Design review of a minibinder against a carboxypeptidase regulatory-like domain

The target is a carboxypeptidase regulatory-like domain-containing protein from Natrialbaceae, and the sequence used here may be a single domain of it. The site lies mostly on beta strands and their adjoining loops, where exposed hydrophobic side chains sit beside charged ones.

Target sequence: MRVERPLVLELSRHEVPVGRPIAVRVRDSGNRPIEGAVIEAGSKRERTDARGRCEITFHSPGFWKLVARKSSTERVSYEPAVSLVRAMPRSSTGRRPRRSGPPRL

The starting design is a helical minibinder of 94 residues: SKKEKKEKRLKRRLRKILEKYLKKYEKKLKKKPTSDIKIEIQVIKWMLEFIPNLSPEDLYEMLSGGEEGFSKEEKKFLKEMKKLVKDFLKEMSQ

All structures and outcomes described here are computed predictions, and none has been tested by experiment.

At the start, the binder's second helix lies against the strands, with I39 and Q42 on target V82, W46 on target H14 and L84, and M47 and F50 on target F63 and L84. M62 in the third helix makes a backbone hydrogen bond with target F63. The following loop brings binder E68 and F70 to the surface, and E74 in the fourth helix forms a salt bridge with target K65. Each mutant is built on and compared with the working design, meaning the best so far. All swaps are in the binder.

M47S, in the second helix, is disfavored by the calculation. Methionine rests against target F63 and L84, whereas serine makes no lasting contact. The short polar side chain probably leaves this hydrophobic patch less well covered, and the starting design is kept.

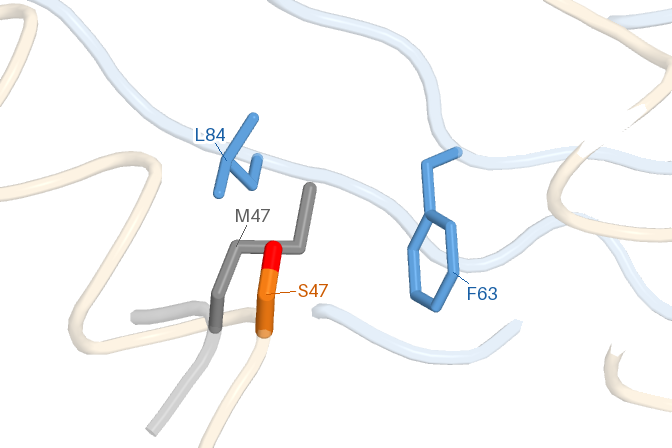
Binder swap M47S near target F63 and L84, with the old side chain in gray, the new one in orange and target residues in blue. Throughout, dashed lines are the polar contacts of just the one model drawn; only those that persist from model to model count as bonds in the text.

With L54A and E61D together, the modelled interface deteriorates. L54, in the loop after the second helix, touches target R86, and alanine loses that contact. E61 in the third helix lies against target P61 and P89, while aspartate only grazes P61 and G62. Both swaps shorten a side chain, so lost reach is a plausible cause, though their effects cannot be separated.

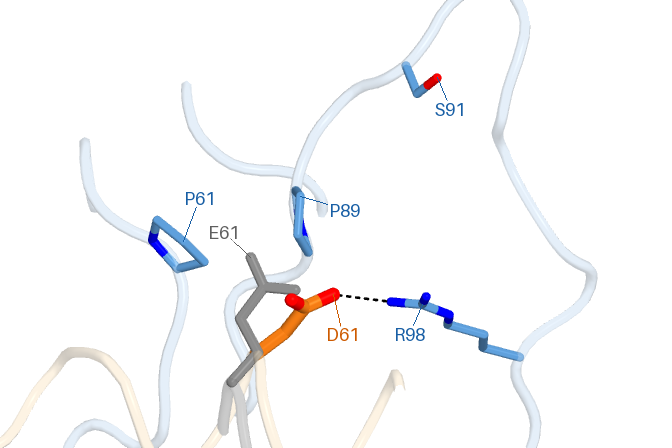
E61D with target P61, P89, S91 and R98.

The mutant carrying K38N and F70E is far less likely to bind, by the model. K38 in the second helix only brushes target E79, but F70 sits against target F63, K65 and L84. The mutant cannot be placed reliably, so its contacts are unknown. A charge in place of the ring is the likelier problem, but this pair does not isolate it.

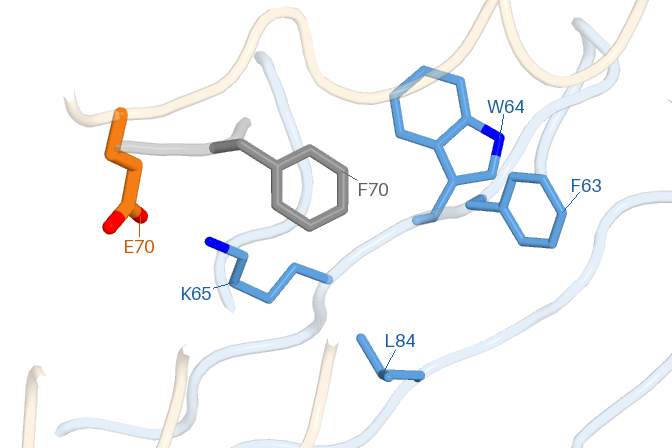
F70E with target F63, W64, K65 and L84.

Combining F50D with M62Y is predicted to be harmful. Aspartate forms a salt bridge with target R86 but gives up the phenylalanine's packing against target E15, F63 and L84. Tyrosine hydrogen bonds to the same arginine, while the backbone bond from position 62 to target F63 disappears and the binder shifts. The new polar contacts apparently do not repay what is lost.

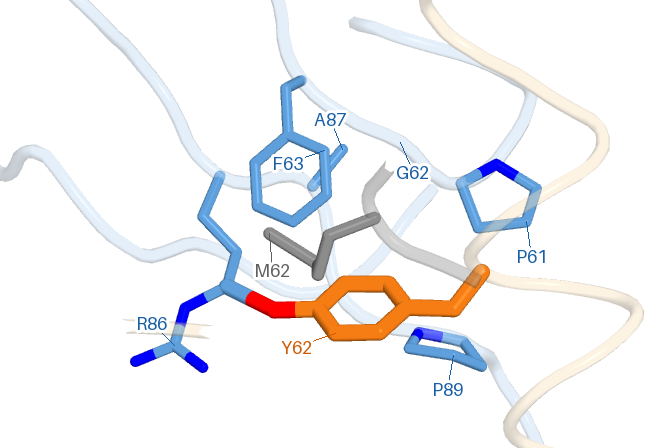
M62Y with target P61, G62, F63, R86, A87 and P89.

F70I on its own is strongly disfavored by the calculation. Without the ring that lies on target F63, K65 and L84, the binder has no dependable modelled position. Isoleucine is also hydrophobic, so the site seems to need something more specific, probably the length and flat face of phenylalanine.

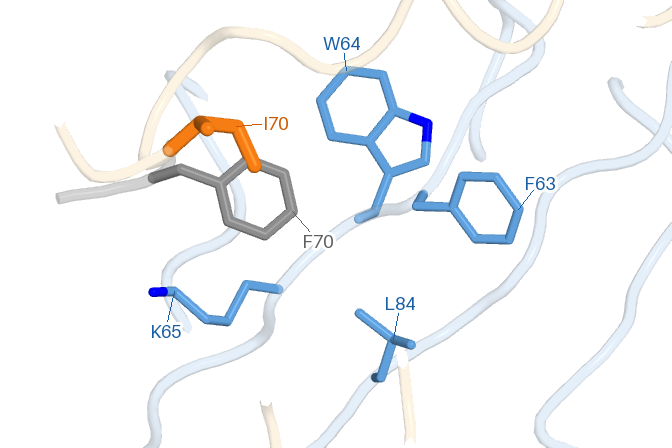
F70I with target F63, W64, K65 and L84.

G69W, in the same loop, makes the binder less likely to bind, by the model. Glycine scarcely meets target G42 and K65, whereas tryptophan packs against target G42 and W64. Binder Q42 and W46 also gain hydrogen bonds to the backbone of target V82, while M62 loses target A87. These mostly added contacts do not explain the result.

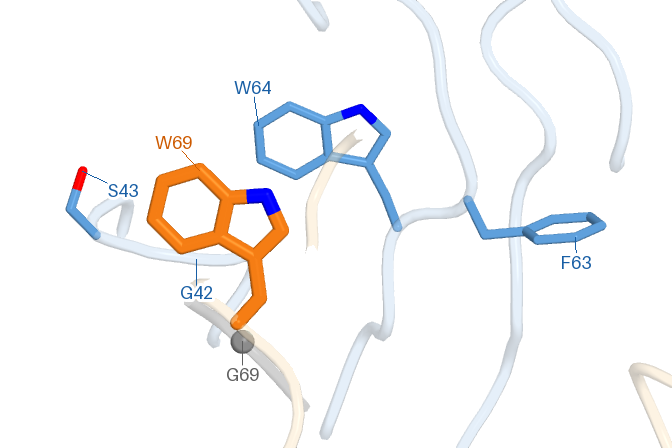
G69W with target G42, S43, F63 and W64.

The calculation disfavors G69D. Aspartate contacts target A41 and G42 and hydrogen bonds to the G42 backbone, and its own backbone bonds to target K65. Binder E74, however, stops packing against that lysine. Since both a bulky and a small charged replacement add contacts yet fare worse, the loop may depend on the backbone freedom of glycine.

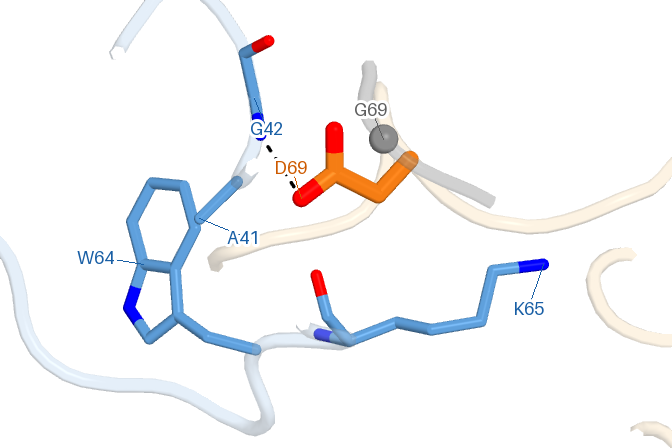
G69D with target A41, G42, W64 and K65.

When K38Q is paired with F70L, the modelled interface deteriorates sharply. Glutamine finds no stable partner, and leucine only skims target F63 and K65 and no longer reaches L84. Binder M47 also loses target L84, and the backbone bond between M62 and target F63 breaks. This suggests that the ring supports its neighbours too, although K38Q may contribute.

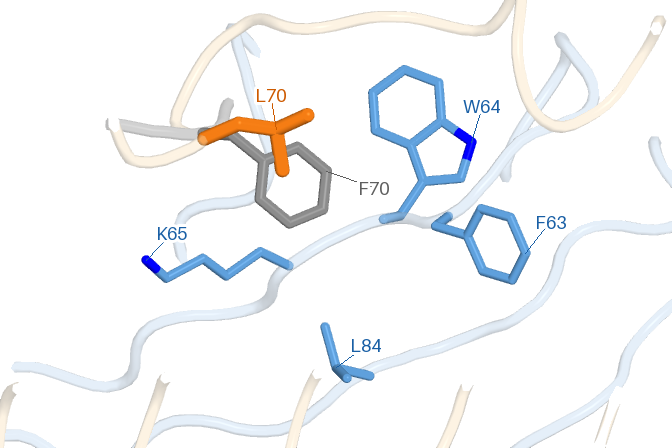
F70L with target F63, W64, K65 and L84.

I39M together with E68T is favored by the calculation. In the second helix, methionine keeps the isoleucine's contact with target V82 and extends to P80. In the loop, threonine gives up the glutamate's hydrogen bonds to target S43 and only brushes G42 and S43. Binder W46 gains target S83, and M62 gains target M88. Wider hydrophobic coverage by the flexible methionine may account for the gain, but neither swap is tested alone here. This mutant becomes the working design.

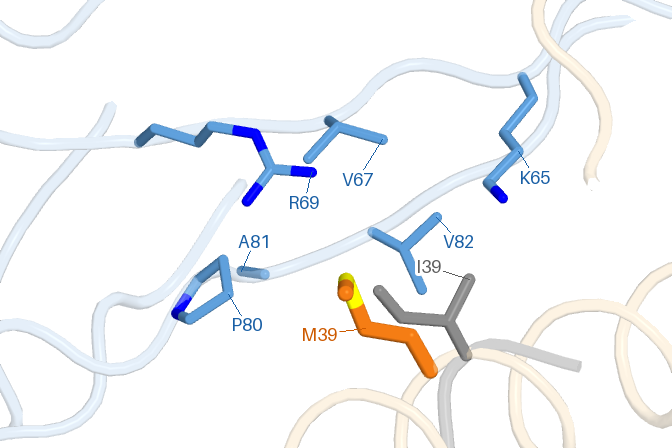
I39M with target K65, V67, R69, P80, A81 and V82.

Adding S35T and E40K, both in the second helix, is predicted to be harmful. Position 35 moves from target P80 to V82, and position 40 loses its faint contact with target K65. The binder shifts, taking M39 from target P80 and V82 onto L84 and breaking the working design's salt bridge between K38 and target E79. Repulsion between the new lysine and target K65 could be responsible, as could the bulkier threonine.

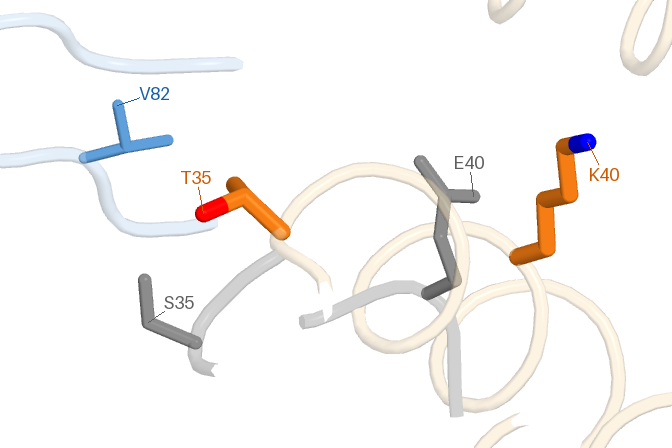
S35T and E40K with target V82, the old binder laid onto the new pose.

S35P is predicted to be harmless, with no clear benefit. Proline lies against target P80 just as serine does, so the hydroxyl appears dispensable. Binder M39 picks up target V67 and T68 picks up target F63, but the swap is not carried forward.

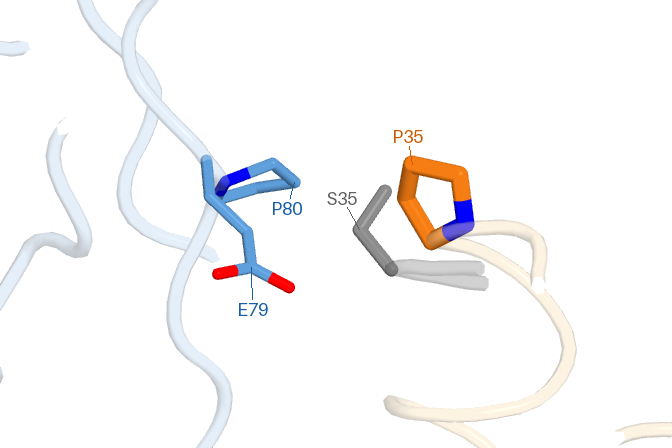
S35P with target E79 and P80.

With S35K and F50V, the binder is much less likely to bind, by the model. Lysine loses the contact with target P80. Valine keeps target F63 and R86 and adds M88, but lacks the ring's contacts with target H14 and L84. The binder shifts, and K38, M39 and Q42 lose target E79, P80 and V82, respectively. Either swap might unseat the second helix.

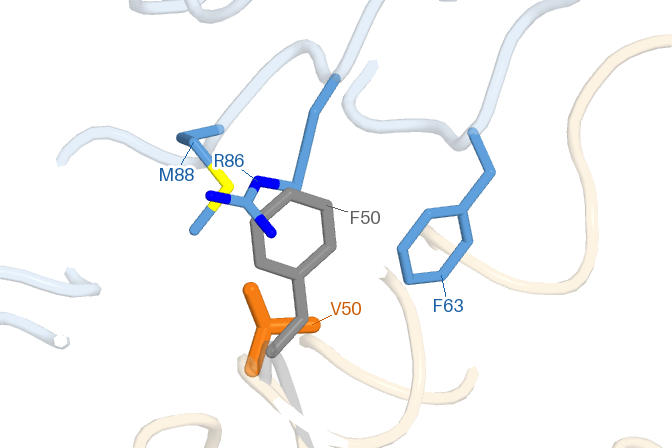
F50V with target F63, R86 and M88, the old binder laid onto the new pose.

The pair N53D and F70Q is strongly disfavored by the calculation. Position 53, at the end of the second helix, has only a glancing contact with target R86 as either residue. Glutamine at 70 holds none of the ring's contacts with target F63, K65 and L84. Given the result for F70I alone, the missing ring is the more probable cause.

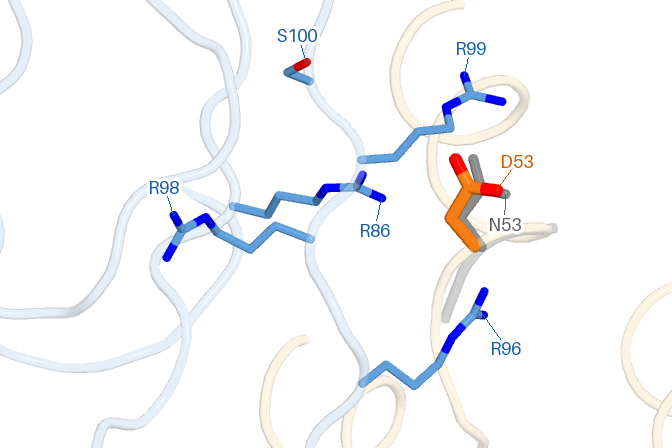
N53D with target R86, R96, R98, R99 and S100.

G66R with F70E, both in the loop before the fourth helix, is predicted to be very harmful. In the working design, G66 lightly touches target P61, F63 and W64, and F70 covers its usual patch. The mutant yields no trustworthy arrangement of the complex. That matches the earlier mutant containing F70E and leaves the arginine's own effect unknown.

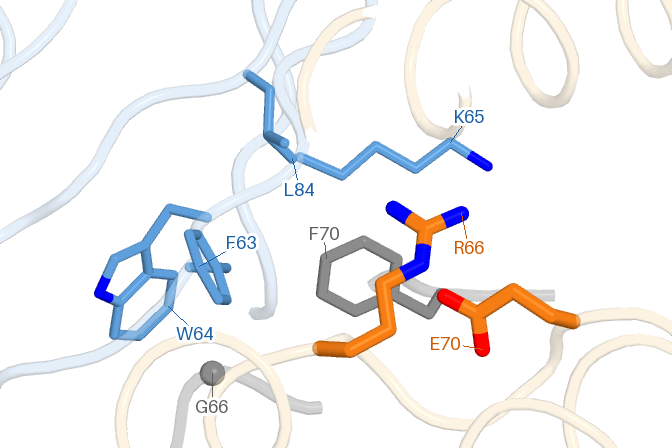
F70E and G66R with target F63, W64, K65 and L84, the mutant laid onto the earlier design's pose.

With W46E, in the second helix, the modelled interface improves. Tryptophan lies against target H14, S83 and L84. Glutamate keeps S83 and L84 and adds a hydrogen bond to the L84 backbone. Binder M39 gains target V67 and V43 gains target L84, although F50 loses target H14 and M62 loses its backbone bond to target F63. The carboxylate probably satisfies an exposed backbone amide, and the smaller side chain may let the helix settle closer. W46E joins the working design.

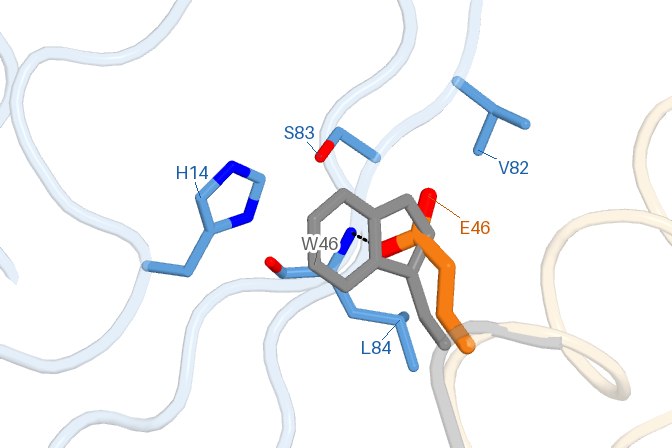
W46E with target H14, V82, S83 and L84.

T68E, which restores the original residue, leaves the modelled interface about as good as before. In the current working design, threonine touches target W64 and hydrogen bonds to the backbone of target F63 and K65. Glutamate instead lies against target G42 and S43 and bonds to the serine's backbone and side chain. The two arrangements seem interchangeable, which hints that I39M supplied the earlier gain, though W46E has since changed the background. T68 stays.

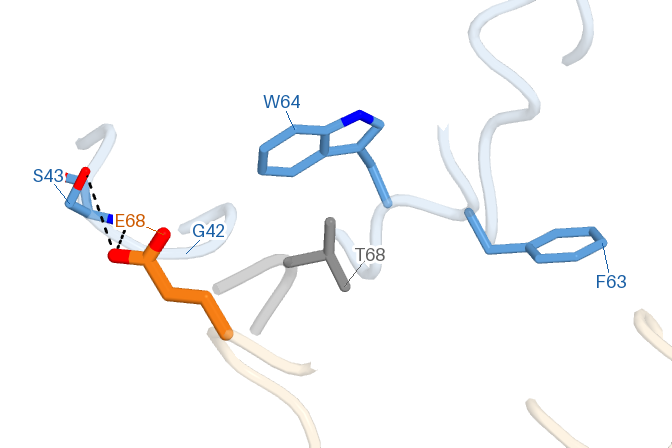
T68E with target G42, S43, F63 and W64.

The best design overall carries I39M, W46E and E68T. The calculation favors it by a large margin over the start, and its interface is predicted with confidence.

Final sequence: SKKEKKEKRLKRRLRKILEKYLKKYEKKLKKKPTSDIKMEIQVIKEMLEFIPNLSPEDLYEMLSGGETGFSKEEKKFLKEMKKLVKDFLKEMSQ

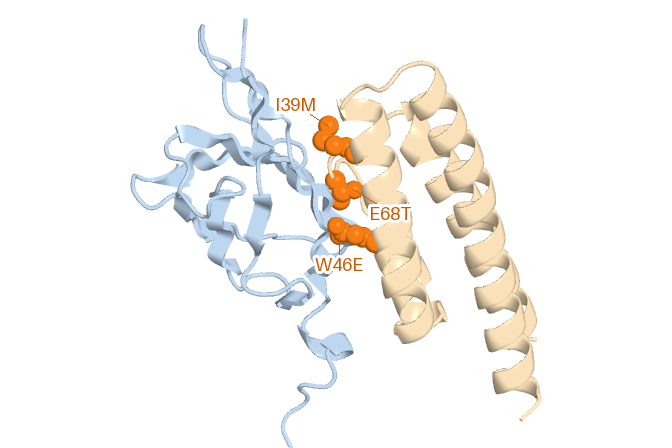
The whole final complex, with the target in pale blue, the binder in pale orange and the side chains changed by I39M, W46E and E68T as orange spheres.

The predictions favor a binder that covers target F63 and L84 with large hydrophobic side chains. The clearest preference is for phenylalanine at binder position 70, since every mutant replacing it fares far worse, even with isoleucine or leucine. Methionine at 47 is preferred to serine on the same patch. Binder F50, L54, E61 and M62 extend the interface toward target R86, M88 and P89 and appear worth keeping, although that evidence comes from paired swaps.

Along the second helix, the model favors glutamate at 46, bonded to the backbone of target L84, and probably a long, flexible hydrophobic residue at 39 across target V67, P80 and V82. Salt bridges from binder K38 to target E79 and from binder E74 to target K65 flank this packing, though neither is tested alone. Position 35 accepts serine or proline, position 68 accepts threonine or glutamate, and position 69 does best as glycine among the residues tried. The predictions argue against shortening the side chains over target F63, trading their packing for polar contacts, or filling position 69 merely to touch more of the target.